The target is a 4-oxalocrotonate tautomerase domain-containing protein from Actinomycetes.

Target sequence: MPYVHLTLNKPDLPQETVNRLATSITDLLAQDMRKIARITVMNVDLQPERFWYVGATAVSGVGGHLEVLLSAEINTDEEKATFIAHAYDALQDILGDLASIFYIAVREIPALDWGYNGIPQGARTVDTD

Starting binder sequence: SKKMTLQELFDMLNEEEKAVFREMSRIFMDPELSNEEKKEKFREALAKVSGPSGKKALYGYMAFALKEMEAEPEQFGGFDMNVLRDLLAEARAQ

Predicted starting complex, target first:
């Protein structure tokens, strides 16, 4: 059930490359974080090159940020650490030289505080008989 | 029929039973396990839970997963829904 936001300082990234990024991150969330791919939503946000800084200096490599929103209390610290490492490697493999600092954040949200299609994640129901 | 929320089911689990929930979730998602291996590993995991409240919650999560798969079967890869149907039927027979 994740929402994924990838921001990159590459305004003209080819659509095929954007598709590879979306597929790769969705697959890693399934493999490392136990997330069902069909309900993983990803936005790739392409910004101008000059809008990204590390140490108050404009970057010469690929600047950006990967942010993953998901429900709290489901994933272990080990699963999150594995995903962060694998996602970084995947971004580097697809995009080439990343900026000297590239943040990846896993943001955990209480299951009643967010949802999709108008229903909080923790408010979804099932018949128990 | 009785409806429960996923949050209500989660709140029924103690810390040891939450570890069993995570184990079962890993088994479900593991592409290297056959469907028969998954079924046996689910039985082994469920056997670790002695409390009726914790068992009800874990079976509730299995029922939710089955409902989602029945709605969109092609998006769950080669997972055999009969794995969950059989385990839920076993629970009802007890």
């Amino acid at each position: 059930m994740p929402y994924v936001h990838l921001t990159l300082n590459k305004p003209d990234l080819p659509q095929e490359t954007v598709n590879r990024l979306a597929t790769s991150i969705t697959d890693l969330l399934a493999q490392d974080m136990r997330k069902i791919a069909r309900i993983t939503v990803m936005n790739v946000d392409l910004q101008p090159e000059r809008f990204w800084y590390v140490g108050a200096t404009a970057v010469s490599g690929v600047g950006g940020h990967l942010e993953v929103l998901l429900s709290a209390e489901i994933n272990t610290d080990e699963e999150k650490a594995t995903f962060i490492a694998h996602a970084y490697d995947a971004l580097q493999d697809i995009l080439g030289d990343l900026a000297s600092i590239f943040y990846i954040a896993v943001r955990e949200i209480p299951a009643l505080d967010w949802g999709y299609n108008g229903i909080p994640q923790g408010a979804r129901t099932v018949d128990t008989d | 029929s009785k409806k429960m929320t996923l949050q209500e089911l989660f709140d029924m689990l103690n810390e040891e039973e939450k570890a069993v929930f995570r184990e079962m979730s890993r088994i479900f998602m593991d592409p290297e396990l056959s469907n028969e291996e998954k079924k046996e590993k689910f039985r082994e995991a469920l056997a670790k839970v002695s409390g009726p409240s914790g068992k009800k919650a874990l079976y509730g999560y299995m029922a939710f997963a089955l409902k989602e798969m029945e709605a969109e079967p092609e998006q769950f890869g080669g997972f055999d829904m009969n794995v969950l149907r059989d385990l839920l039927a076993e629970a009802r027979a007890q």

All structures and binding effects described here come from computation, not from measurement.

## Mutant 1: Y61M and E68M

Problem: The starting binder is the current lead. In its fourth helix, Y61 has no lasting target contact and E68 only grazes target Y116. Is binding predicted to improve with Y61M and E68M?

Solution: No, it worsens, and the lead stays. Neither methionine adds a contact, and binder S1 loses its hydrogen bond to target D127. The local contacts offer no clear explanation.

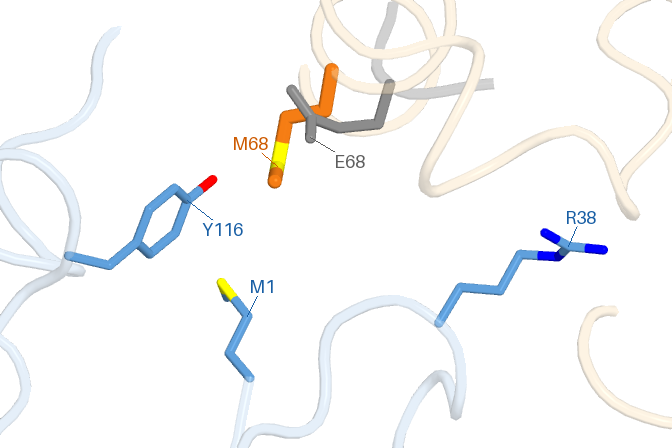
E68M beside target M1, R38 and Y116, with the old side chain gray, the new one orange and target residues blue. Only one of the repeated predictions is pictured each time, with dashes for its possible hydrogen bonds; some don't hold up in repeat predictions, and the text doesn't count them.

## Mutant 2: F10V and F21Y

Problem: Binder F10, in the first helix, rests against target E73, while F21, in the second, brushes target I74. Do F10V and F21Y make a stronger predicted binder or a weaker one?

Solution: A much weaker one. Y21 meets target I74 and hydrogen-bonds to its backbone, and V10 still touches target E73, but contacts with target I36, D127 and D129 are lost elsewhere. The pair may shift how the binder sits.

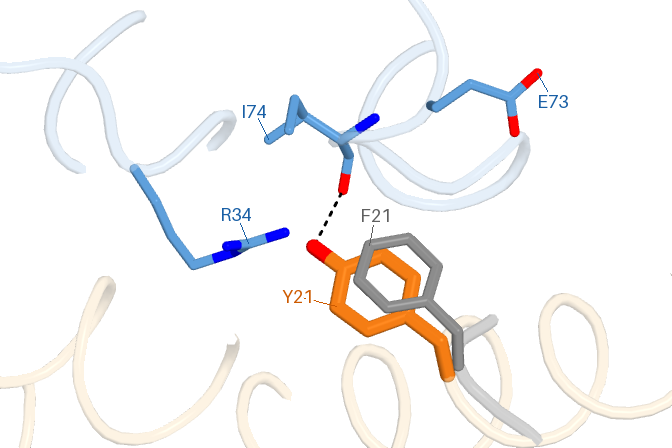
F21Y near target R34, E73 and I74, with the old binder overlaid on the new pose.

## Mutant 3: E68D and E72R

Problem: Binder E68 and loop residue E72 lightly touch target Y116 and R38, respectively. Could E68D and E72R cost the binder some of its predicted grip?

Solution: Yes, it loosens greatly, and no reliable bound structure emerges. An arginine near target R38 may be repelled, though shortening binder residue 68 could also matter.

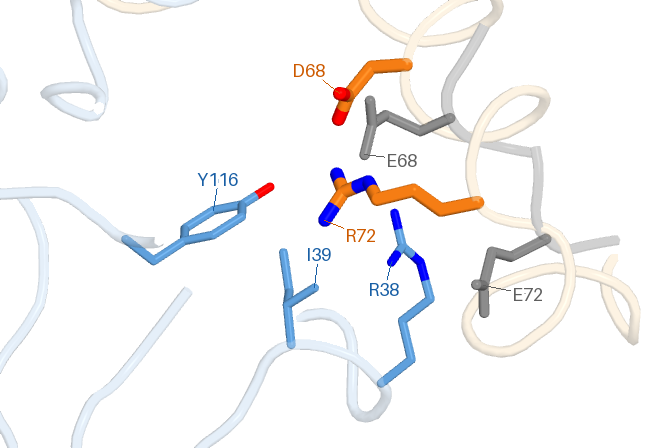
E72R and E68D placed on the earlier pose, near target R38, I39 and Y116.

## Mutant 4: Q7E and S25V

Problem: Binder Q7, in the first helix, lies against target L112 and G122, bonding backbone to backbone with the latter. Binder S25, in the second helix, touches and hydrogen-bonds to target R34. Is binding expected to be better with Q7E and S25V?

Solution: No, far worse, and the binder's placement is uncertain. Valine has no hydroxyl to offer the arginine, and glutamate brings charge beside a leucine, so either could be responsible.

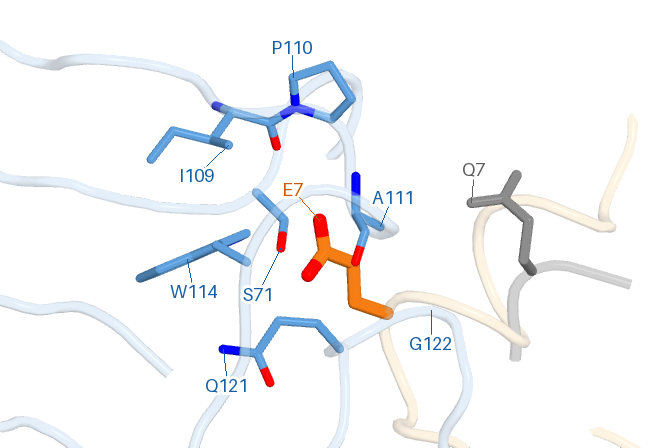
Q7E placed on the earlier pose, near target A111, W114, Q121 and G122.

## Mutant 5: F10Y and E72A

Problem: Binder F10 leans on target E73, and binder E72 just reaches target R38. With F10Y and E72A, is the modelled binder stronger or weaker than the current lead?

Solution: Weaker. Y10 adds a hydrogen bond to the backbone of target E73, and binder K56 meets target T128. However, A72 has no stable contact, and binder S1 lets go of target D127. The losses seem to outweigh the gains.

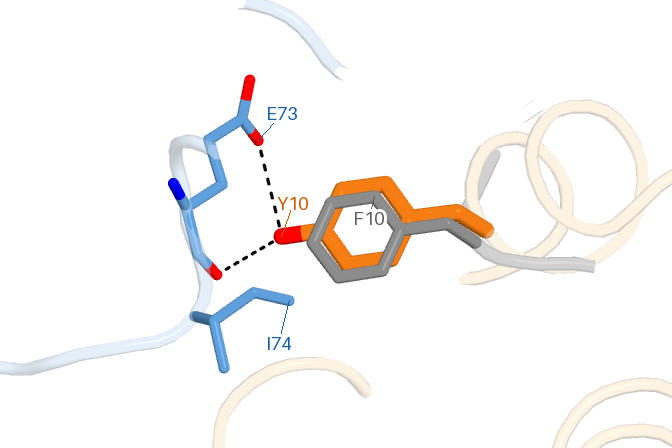
F10Y beside target E73 and I74.

## Mutant 6: E72D and F76K

Problem: In the binder loop after the fourth helix, E72 skims target R38 and F76 sits against target I36. Could E72D and F76K weaken the predicted hold?

Solution: Yes, it weakens. D72 settles against target R38 and binder T5 hydrogen-bonds to the backbone of target G122, but K76 finds no steady partner. Losing the hydrophobic contact between ring and isoleucine is a plausible cause.

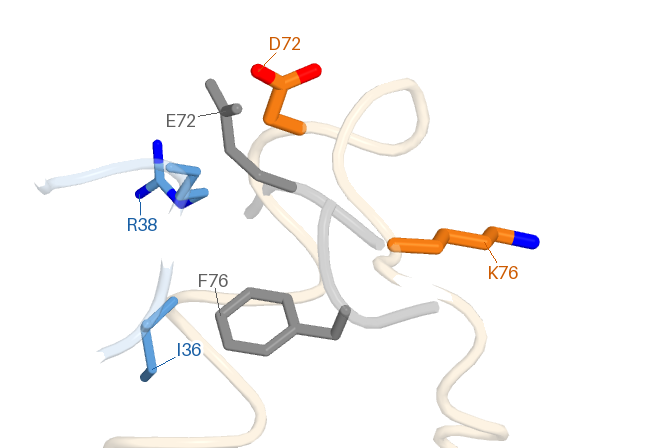
F76K and E72D beside target I36 and R38.

## Mutant 7: S1R and M4Q

Problem: Binder S1 touches target D127 and D129, hydrogen-bonding to the former. Binder M4, in a short strand, pairs its backbone with target V126 and lies against target T128. Does computed binding improve with S1R and M4Q?

Solution: No, it becomes far worse, with no dependable pose. Although arginine looks suited to the nearby aspartates, it may not fit, or polar glutamine may support the strand less well than methionine.

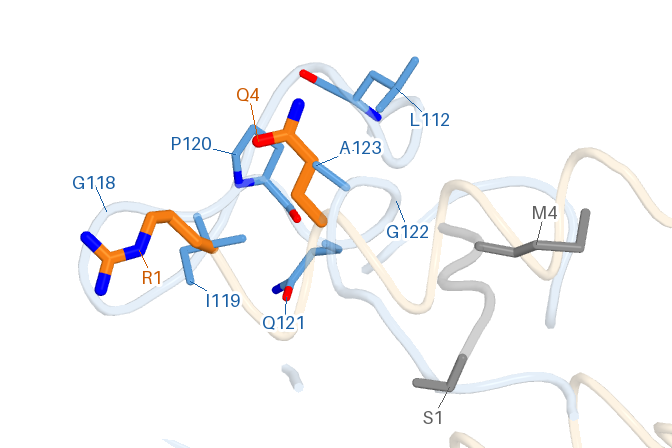
M4Q and S1R placed on the earlier pose, with target L112 and G118 through A123.

## Mutant 8: M4I and L6V

Problem: Binder M4 contacts target V126 and T128. Binder L6, opening the first helix, nestles against target G122 and R124 and bonds to both backbones. Do M4I and L6V give a stronger or weaker predicted binder?

Solution: A far weaker one. I4 keeps the old contacts, and V6 still touches both partners but loses the backbone bond to target G122. Both new side chains branch close to the backbone, which may distort this closely paired segment.

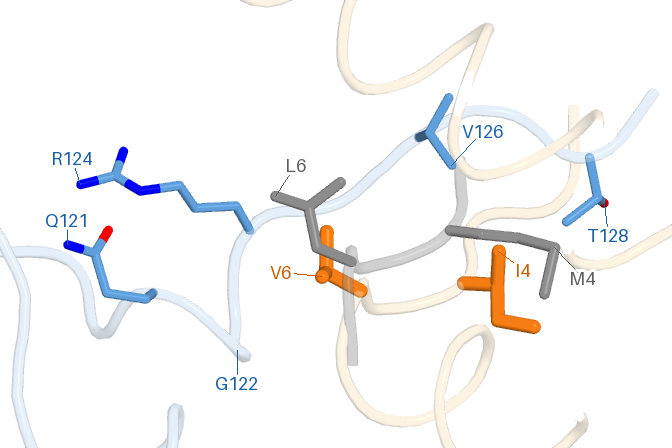
L6V and M4I beside target G122, R124, V126 and T128.

## Mutant 9: T5A and R92H

Problem: Binder T5, in the strand, rests on target A123, and R92, in the binder's fifth helix, grazes target D129. Could T5A and R92H loosen the modelled grip?

Solution: Yes, severely, and the binder cannot be placed reliably. Threonine favors strands more than alanine does, so the pairing may suffer, though R92H also removes positive charge near an aspartate.

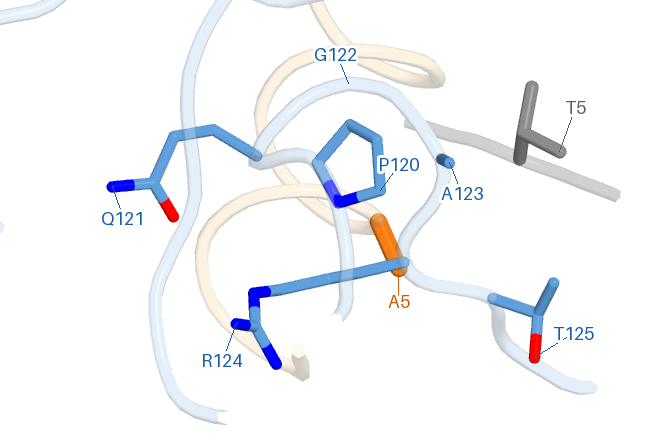
T5A placed on the earlier pose, beside target P120 through T125.

## Mutant 10: L6Q and K67F

Problem: Binder L6 fits against target G122 and R124, while K67, in the binder's fourth helix, hydrogen-bonds to the backbone of target T125. Is predicted binding better with L6Q and K67F?

Solution: No, much worse, and no trustworthy pose remains. Phenylalanine cannot supply lysine's side-chain hydrogen bond, and glutamine makes a hydrophobic position polar. Either might dislodge the target's C-terminal stretch.

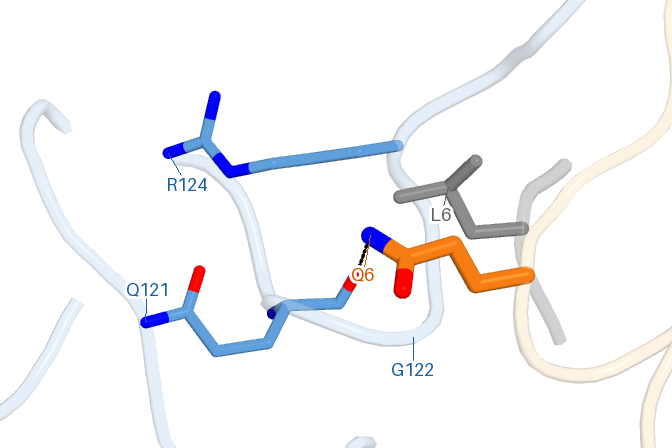
L6Q beside target Q121, G122 and R124.

## Mutant 11: K3N and F64V

Problem: Binder K3, in the strand, brushes target T125, V126 and D127. Binder F64, in the fourth helix, presses on target R124 and V126. Is the mutant with K3N and F64V expected to be stronger or weaker?

Solution: Far weaker, with contacts too uncertain to read. Valine probably cannot fill the space of the ring, although K3N may contribute.

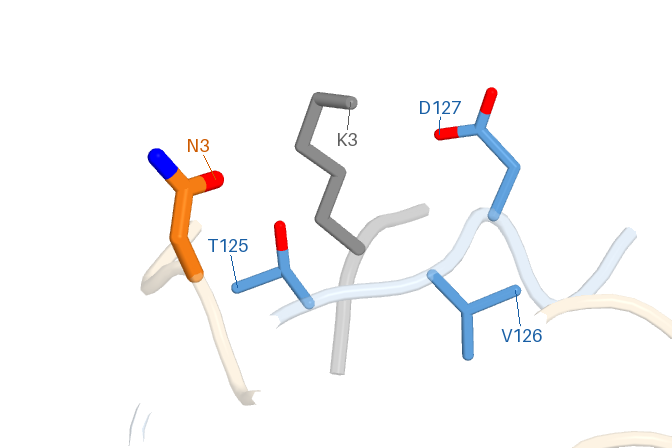
K3N placed on the earlier pose, beside target T125, V126 and D127.

## Mutant 12: Q75W and F76Y

Problem: Binder loop residues Q75 and F76 lie against target R38 and I36, respectively. Could Q75W and F76Y cost some predicted grip?

Solution: No, the grip tightens, and this mutant replaces the starting binder as the current lead. W75 rests on target I39 and Y116, while Y76 keeps the contact with target I36. The broad tryptophan ring probably buries more hydrophobic surface, but neither substitution is tested alone.

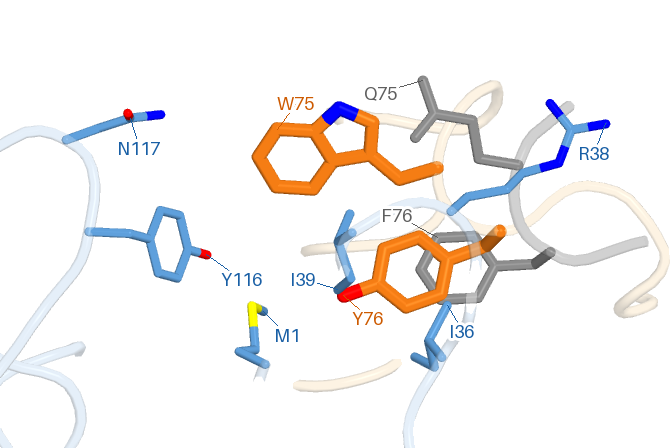
Q75W and F76Y near target I36, R38, I39 and Y116, with the old binder overlaid on the new pose.

## Mutant 13: S25D and F64Y

Problem: Binder S25 hydrogen-bonds to target R34, and binder F64 covers target R124 and V126. Does adding S25D and F64Y to the current lead improve computed binding?

Solution: Yes, and both substitutions join the lead. D25 forms a salt bridge with target R34, and Y64 preserves the ring's contacts. Pairing opposite charges is a likely benefit, though the tyrosine's share cannot be separated.

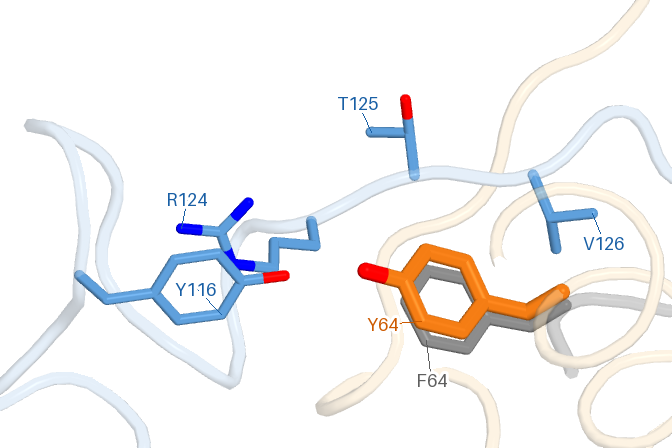
F64Y beside target Y116, R124, T125 and V126.

## Mutant 14: M29S and K56Q

Problem: Binder M29, in the second helix, spans target R34 and I36. Binder K56, in the fourth, skims target T128. Do M29S and K56Q make the predicted binder stronger or weaker?

Solution: Weaker. S29 reaches only target R34, and Q56 remains marginal. Binder F21 gains contact with target I74, but binder R22 leaves target R34 and T76. Serine is probably too short and polar to cover target I36.

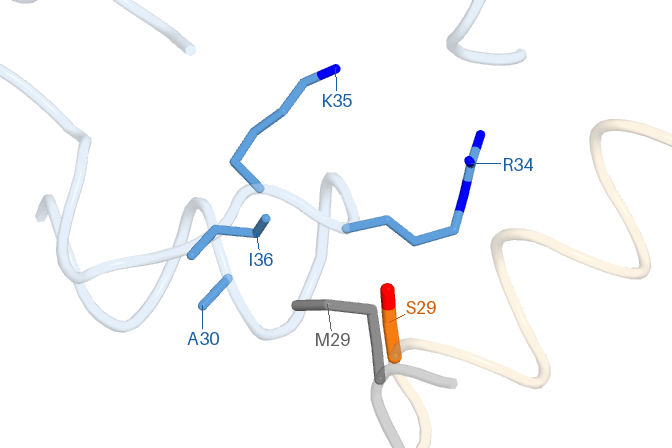
M29S beside target A30, R34, K35 and I36.

## Mutant 15: G60M and Y64E

Problem: In the binder's fourth helix, G60 just reaches target V126, and Y64 lies across target R124 and V126. Could G60M and Y64E reduce the expected grip?

Solution: Yes, sharply, and no convincing pose is found. Glutamate might attract the arginine, but it lacks the ring's broad nonpolar face. Methionine may also crowd a spot where glycine fits.

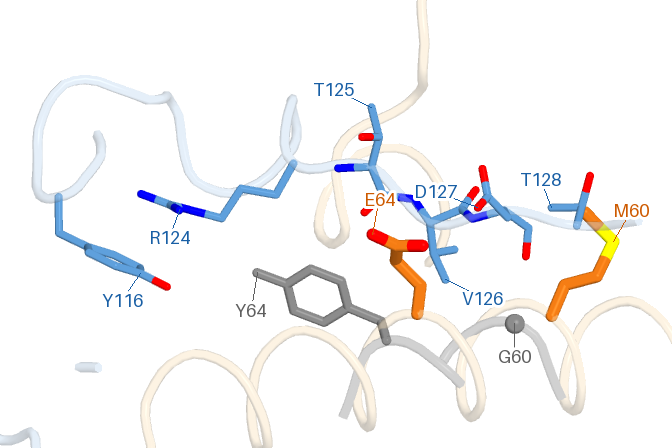
Y64E and G60M placed on the earlier pose, near target Y116 and R124 through T128.

## Mutant 16: D25Y and Y76D

Problem: Binder D25 makes a salt bridge with target R34, and in the current lead Y76 touches target I36 and I39. Is modelled binding better with D25Y and Y76D?

Solution: No, far worse. Y25 touches target R34 and I74 and bonds to the arginine's backbone, but the salt bridge is gone and D76 has no lasting contact. Binder R22 switches to target E73, and binder E68 loses its hydrogen bond to target Y116. Giving up both the charge pair and the loop's ring likely outweighs the new contacts.

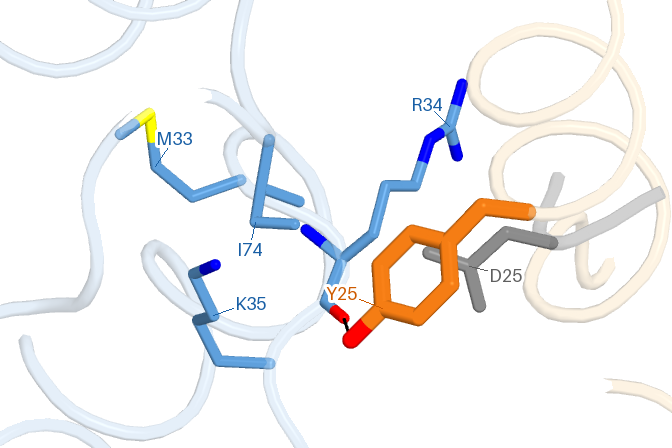
D25Y beside target M33, R34, K35 and I74.

## Mutant 17: D25E and E74R

Problem: Binder D25 lies snugly against target R34 in their salt bridge, and binder loop residue E74 hydrogen-bonds through its backbone to target R38. Do D25E and E74R yield a stronger or weaker predicted binder?

Solution: A weaker one. E25 keeps the salt bridge but loses the close packing, and R74 keeps the backbone bond. The longer acid may fit less well, or the new arginine may repel target R38.

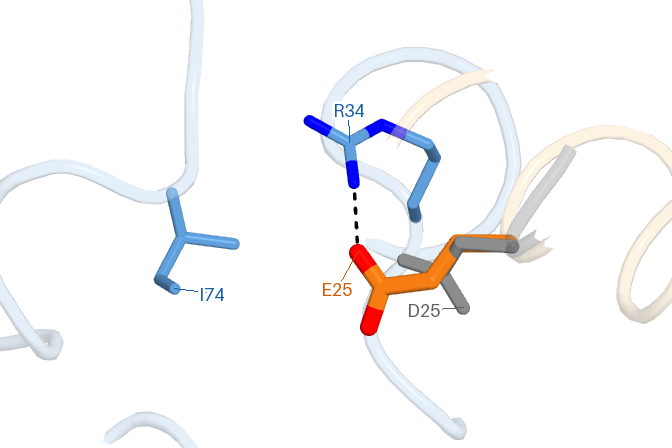
D25E beside target R34 and I74.

## What the predictions favor

The best design is mutant 13, which carries S25D, F64Y, Q75W and F76Y. It is predicted to bind far better than the starting binder, and its interface is modelled with confidence.

Final sequence: SKKMTLQELFDMLNEEEKAVFREMDRIFMDPELSNEEKKEKFREALAKVSGPSGKKALYGYMAYALKEMEAEPEWYGGFDMNVLRDLLAEARAQ

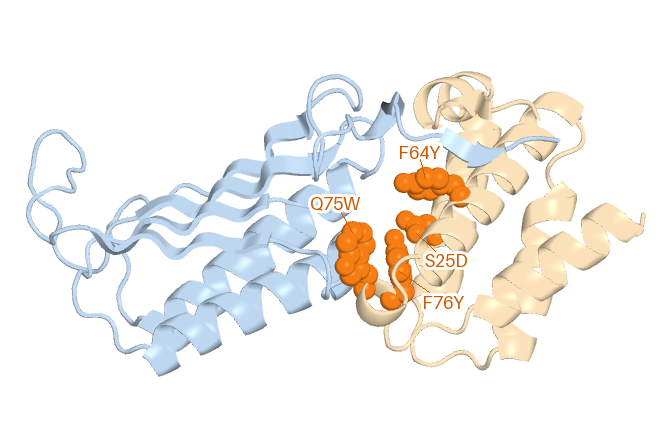
The whole final complex, with the target pale blue, the binder pale orange and the side chains that differ from the start as orange spheres.

Because the substitutions come in pairs, preferences at single positions are inferences. The predictions favor a binder whose residues 2 to 7 run along target G122 to D129, held by backbone hydrogen bonds. Keeping binder M4, T5, L6 and Q7 looks safest, since every mutant that alters one fares far worse. Beside them, an aromatic ring at binder position 64 covers target R124 and V126, and binder K67 donates a hydrogen bond to the backbone of target T125.

Around target R34, the favored partner is a short acid at binder position 25. The hydrophobic surface of target I36, I39 and Y116 is best served by binder M29, a tryptophan at 75 and an aromatic ring at 76. Binder F10 and K18 supply packing and a salt bridge at target E73.

The predictions argue against shrinking binder residues 29 or 64, putting charge at 64 or 76, and adding arginine near target R38. They also caution against trading established contacts for a new hydrogen bond: mutants that add one through a tyrosine at binder position 10, 21 or 25 all lose contacts elsewhere and are expected to bind more weakly.